Mutations in a helical minibinder against ribosomal protein bS6

The starting design is a 69-residue minibinder that lays its second and third helices across the β-sheet and adjoining loops of bS6, a protein of the bacterial small ribosomal subunit. All structures here are computed, and the rankings come from predicted scores for the interface, not from binding measurements.

Target sequence: MIKQYETVFIATPVLSDIQMKEAVAKYTKLITDNGGEIVYEEDWGLKQLAYPIQHKTSGFYYLIEFKADPQFVGTLETQYHRDERILRYITVSLDKNAVAYAEHRRQTRAAKAAAAAAPQVEEAPKAEAEEADNE

Starting design: SDLEIVEAFFKALEASAEAMRKSGASYPEIKEHLTIQLLHLAAKYGDDPEIDRRIKRKLVELMKYFANQ

On binder helix 2, Thr35, Ile36 and Leu39 cover a largely hydrophobic patch that includes target Val8, Ile10, Trp44 and Ile90, while His40 meets the target loop from Leu49 to Tyr51. Binder Lys31 forms salt bridges with target Glu6 and Glu65, and binder Glu32 with target Lys47. On helix 3, Lys56, Leu59 and Val60 gather around target Val92. Each mutant is made from the working design, the best so far, and is compared with it.

The Leu41Val mutant ranks higher than the starting design and becomes the working design. Leu41, on helix 2, only grazes target Tyr51, and the smaller valine has no consistent partner on the target. The contacts do not explain the gain.

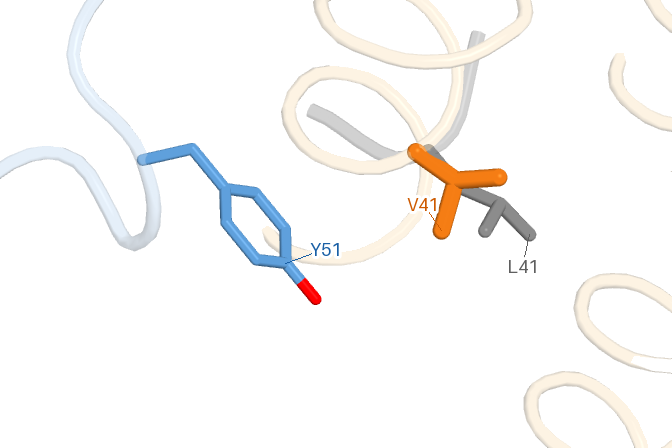
Leu41Val beside target Tyr51, with the old side chain in gray, the new one in orange and target residues in blue. These views use one predicted model apiece and draw its polar contacts as dashes; the description keeps to bonds found in a majority of the models.

Met63Gln, on helix 3, is inferior by the score and is not kept. The methionine lightly touches target Glu6, Val92 and Leu94. With a polar amide in its place, the binder cannot be positioned reliably, a result that such marginal contacts do little to explain.

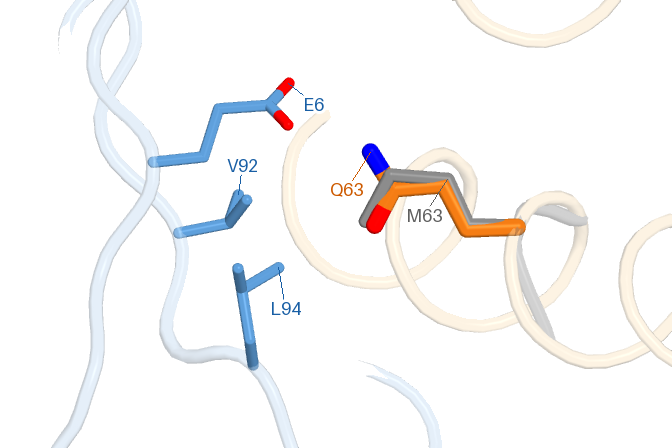
Met63Gln laid onto the earlier pose, with target Glu6, Val92 and Leu94.

His40Gln, Lys44Trp and Met63Ala together leave the rank about level, so the working design stands. Gln40 retains the histidine's packing against target Leu49 and Ala50 and its hydrogen bond to Tyr61, and adds a bond to the Ala50 backbone. Trp44 rests on target Tyr51 as the lysine did, Ala63 makes no lasting contact, and the binder shifts. The new residues may largely fill the old roles, or their effects may cancel.

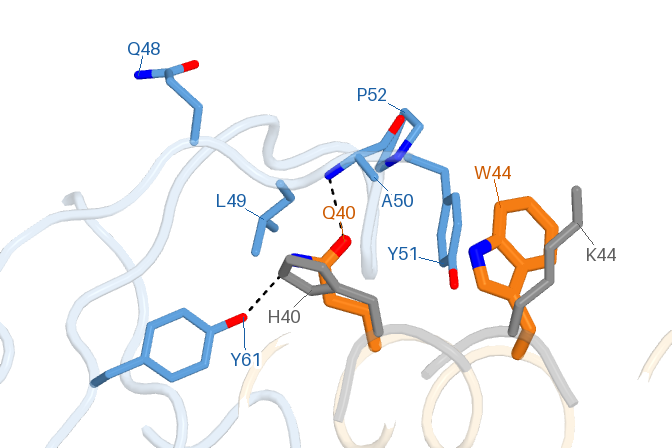
His40Gln and Lys44Trp with target Leu49, Ala50, Tyr51 and Tyr61.

The mutant combining Leu39Val and Lys56Tyr ranks far lower and is dropped. Leu39 sits among target Val8, Ile10, Tyr61, Arg88, Tyr89 and Ile90, while Lys56 pairs with target Glu77 and lies along Ile90 and Val92. The mutant has no dependable placement. Valine may be too short to fill the leucine's site, but the two mutations cannot be judged separately.

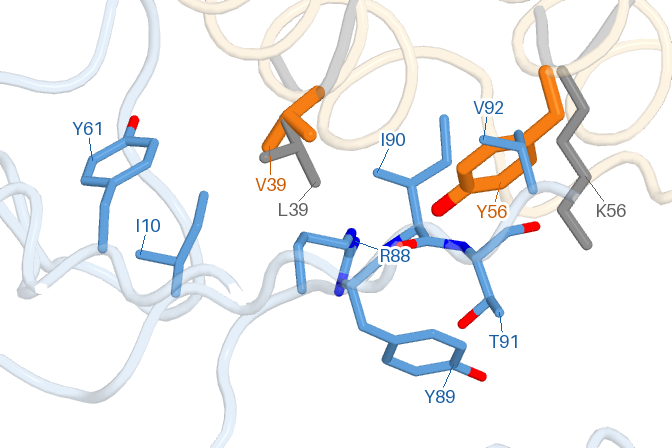
Leu39Val and Lys56Tyr laid onto the earlier pose, with target Ile10, Tyr61 and Arg88 through Val92.

Lys56His scores about the same as the working design and is not adopted. The binder shifts, and the histidine keeps contact with target Ile90 while losing Val92 and the salt bridge to Glu77. That charge pair therefore appears dispensable.

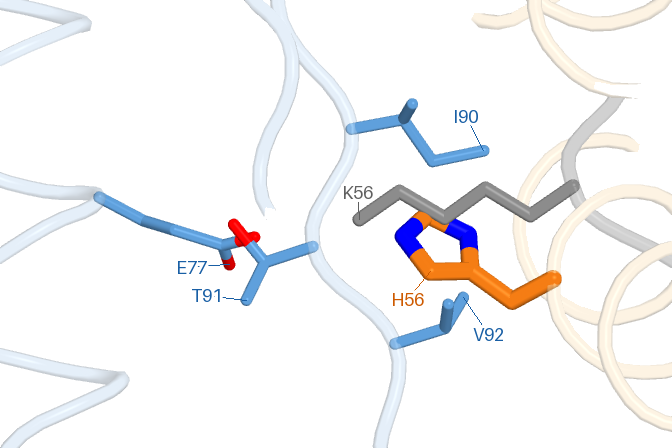
Lys56His near target Glu77, Ile90 and Val92.

With Pro28Tyr and Met63Arg, the design is far inferior by the score, and neither is retained. Pro28, near the start of helix 2, just brushes target Tyr101, and Met63 is similarly peripheral. Both replacements are bulky and might crowd the interface, but the mutant's pose is too uncertain to show this.

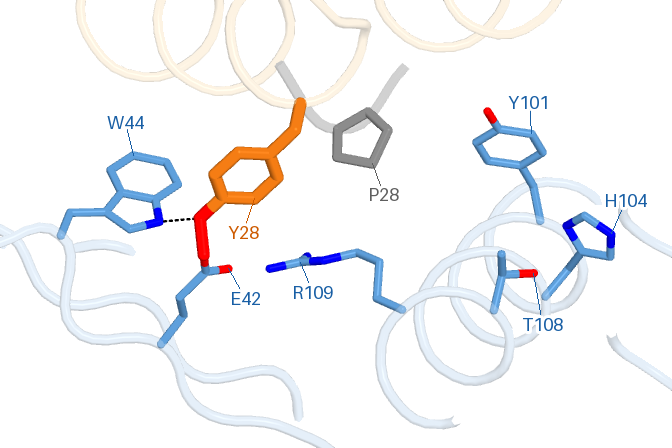
Pro28Tyr with target Trp44, Tyr101, His104 and Arg109.

With Pro28Asp and Leu34Ile, the design ranks far higher, and both are carried forward. The binder shifts, and in place of the proline's faint contact with target Tyr101, Asp28 packs against Arg105 and forms a salt bridge with it. Binder position 34 has no stable target contact before or after. Pairing a carboxylate with this basic target helix is the likely source of the gain, although Pro28Asp is not tested alone.

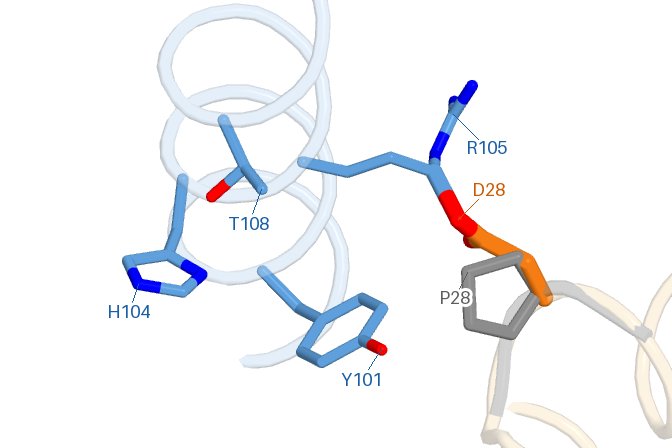
Pro28Asp with target Tyr101, His104, Arg105 and Thr108.

Lys56Val ranks far lower and is discarded. The lysine contacts target Glu77, Ile90 and Val92, whereas the valine mutant settles into no clear pose. Since histidine is tolerated, lost charge is an unlikely explanation by itself. A short, β-branched residue may reach the target strand poorly and suit helix 3 less well.

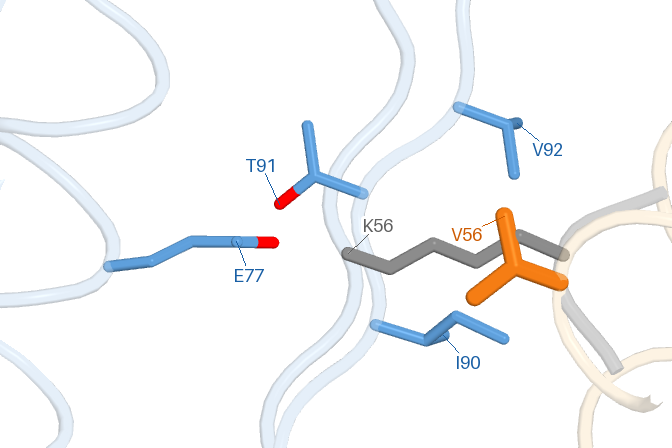
Lys56Val near target Glu77, Ile90 and Val92.

The mutant carrying His33Tyr, His40Phe and Lys64Glu is superior by the score and becomes the working design. Phe40 gives up hydrogen bonds to target Tyr51 and Tyr61 but packs more widely, against Ile10, Leu49, Ala50, Tyr51 and Ile53, a nonpolar setting that suits a phenyl ring. Lys64 only skims target Asp95, whereas Glu64 packs against Asn97 and Ala98 and accepts a hydrogen bond from the Ala98 backbone, despite the nearby negative charge of Asp95. Position 33 has no regular target partner in either form. Elsewhere, binder Ala67 gains contact with target Tyr101, while binder Leu39, Ala43 and Leu59 lose target Tyr61, Ile53 and Ile90, respectively. No single mutation can be given the credit.

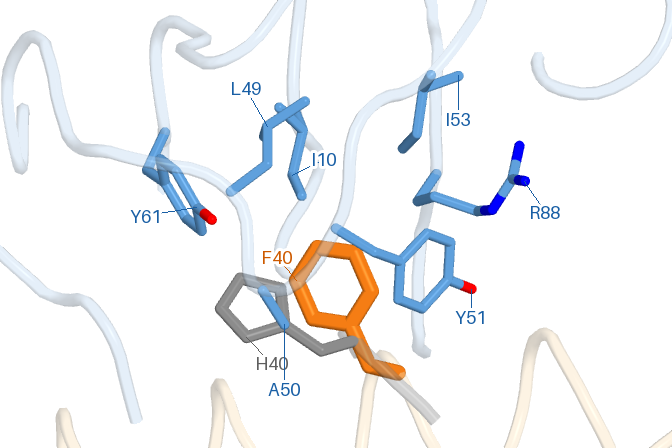
His40Phe among target Ile10, Leu49, Ala50, Tyr51 and Ile53.

Thr35Tyr with Ala43Thr ranks lower and is not kept. Both helix 2 positions preserve their packing and gain hydrogen bonds, Tyr35 to target Glu6 and Thr43 to target Arg88, and the tyrosine also reaches Ile90. However, binder Asp28, Ile36 and Leu39 lose packing against target Arg105, Trp44 and Val8, respectively. The larger side chains may prop the helix away from the sheet, costing more than the new bonds return.

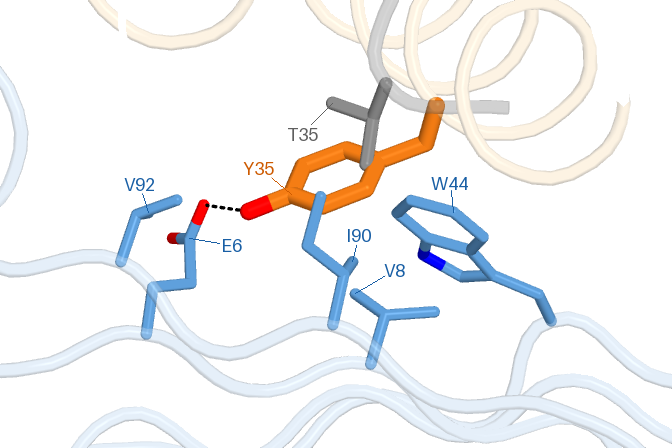
Thr35Tyr with target Glu6, Val8, Trp44 and Ile90.

Asp28Glu is far inferior by the score, so the aspartate stays. In the working design, Asp28 forms salt bridges with target Arg105 and Arg109. Glutamate has the same charge and one more methylene group, yet the mutant cannot be placed with confidence. This suggests that side-chain length matters here as well as charge.

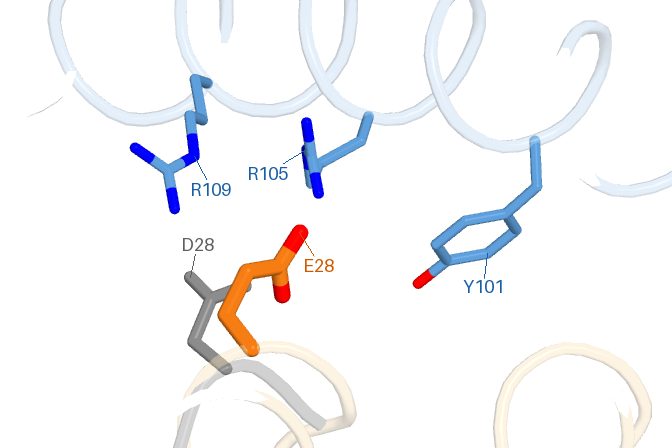
Asp28Glu with target Tyr101, Arg105 and Arg109.

Together, Lys44Asp, Lys56Asp and Ala67Arg rank far lower and are set aside. The binder adopts a different pose, in which position 44, previously without a steady partner, pairs with target Arg109. Binder position 56 leaves target Val92 for a glancing contact with Ala50, and position 67 loses target Tyr101. The charge changes may disfavor the original arrangement, though their separate effects are unknown.

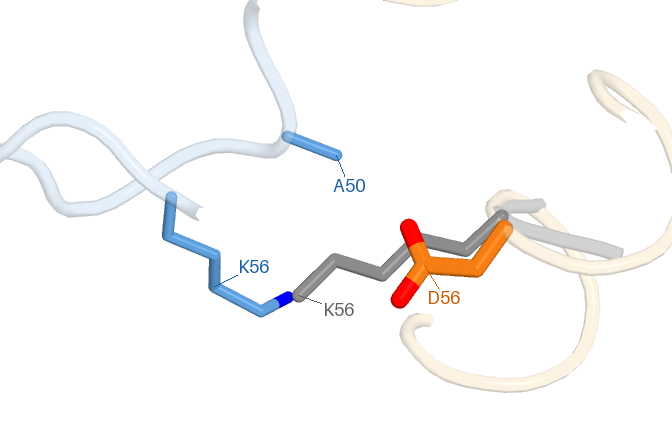
Binder Lys56Asp near Ala50 and Lys56 of the target, with the old binder laid onto the new pose.

Met63Gln, made again in the current working design, now ranks higher and is kept. Where the methionine grazes target Glu6 and Leu94, the glutamine amide donates a hydrogen bond to Glu6. Binder Lys31 replaces Asp28 in packing against target Arg105, though the Asp28 salt bridges persist, and binder Asn68 gains contact with target Tyr101. The mutations accepted since the earlier attempt may have positioned helix 3 so that the amide can find its partner.

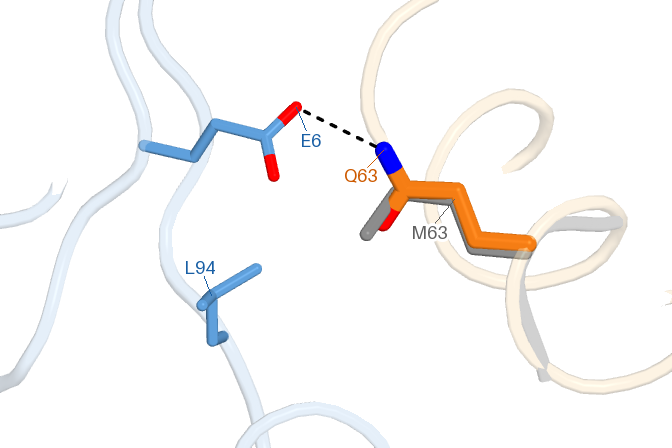
Met63Gln with target Glu6 and Leu94.

By the score, Leu59Asp is far inferior, and the working design is unchanged. Leu59, on helix 3, lies against target Val92, but the aspartate has no persistent contact and the binder docks differently. The cost of burying a carboxylate against a nonpolar surface is a plausible cause.

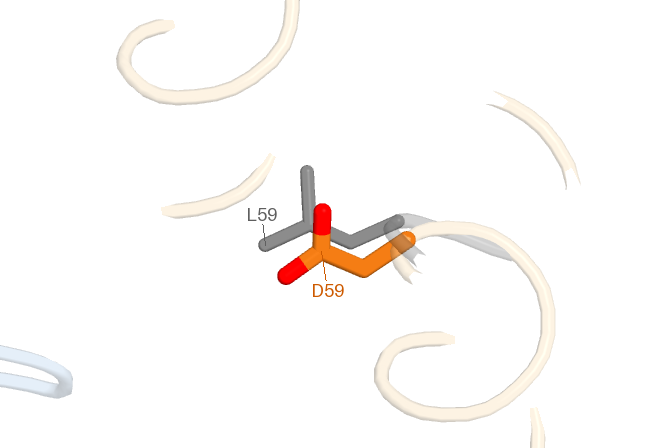
Leu59Asp with the old binder laid onto the new pose and no target residue close enough to draw.

The combination of Tyr27Trp, Glu32Lys and Leu39Pro ranks far lower and is rejected. In the working design, Tyr27 rests on target Arg105, Glu32 contacts target Trp44 and pairs with Lys47, and Leu39 fills its site on the sheet. No reliable pose emerges for the mutant. Proline could disrupt helix 2 and Lys32 could repel target Lys47, but neither effect is isolated.

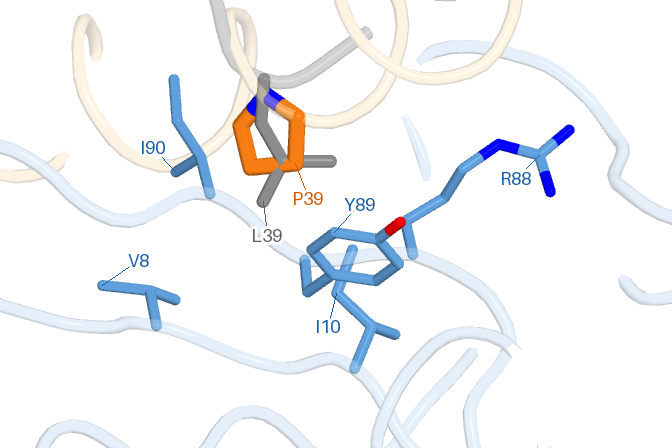
Leu39Pro among target Val8, Ile10, Arg88, Tyr89 and Ile90.

Lys31Arg with Leu39Phe is far inferior by the score and is not carried forward. Arg31 keeps the salt bridge to target Glu6, adds one to Glu65 and leaves Arg105, while Phe39 retains the leucine's partners and adds target Tyr61. As the binder shifts, Tyr27 gains target Tyr101, but Asp28 loses its bridge to target Arg109, Glu32 its packing against target Lys47, and Phe40 its contact with target Ile10. The larger residues may gain locally by displacing their neighbors.

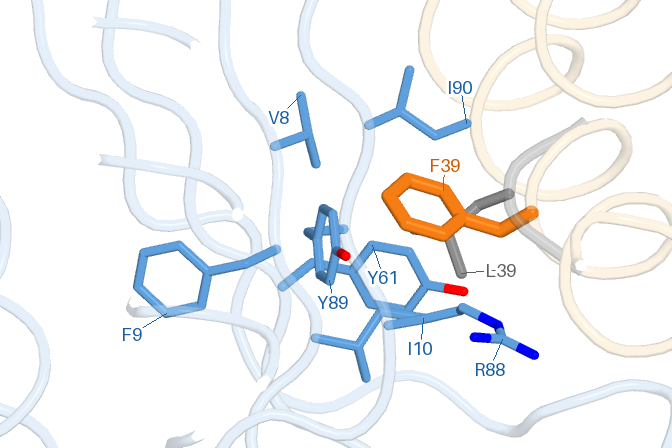
Leu39Phe among target Val8, Ile10, Tyr61 and Ile90, with the old binder laid onto the new pose.

The best design overall carries Pro28Asp, His33Tyr, Leu34Ile, His40Phe, Leu41Val, Met63Gln and Lys64Glu. It ranks far higher than the starting design, and its interface is predicted with confidence.

Final design: SDLEIVEAFFKALEASAEAMRKSGASYDEIKEYITIQLLFVAAKYGDDPEIDRRIKRKLVELQEYFANQ

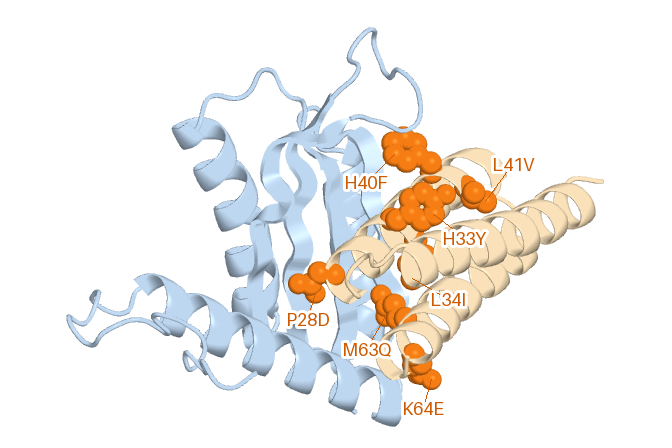
The final complex, with the target in pale blue, the binder in pale orange and side chains that differ from the start as orange spheres.

Against bS6, the predictions favor a closely fitted, largely nonpolar center. On binder helix 2, this means a compact Thr35 over target Val8 and Trp44, Leu39 against target Ile10 and Ile90, and a small Ala43 beside target Arg88. Phe40 suits the target loop around Ala50, although polar residues also fit there. Helix 3 covers target Val92 with nonpolar Leu59 and Val60, and its position 56 accepts lysine or histidine but not valine.

Around that center, the predictions favor polar side chains of matching reach: binder Asp28 for target Arg105 and Arg109, binder Lys31 and Gln63 for target Glu6, binder Glu32 for target Lys47, and binder Glu64 for the backbone of target Ala98. Gln63 helps only in the later background. The predictions disfavor lengthening Asp28 to glutamate and placing aspartate at position 59. On the less direct evidence of combined mutations, they also disfavor replacing Leu39 or enlarging positions 35 and 43, even where the new side chains add contacts of their own.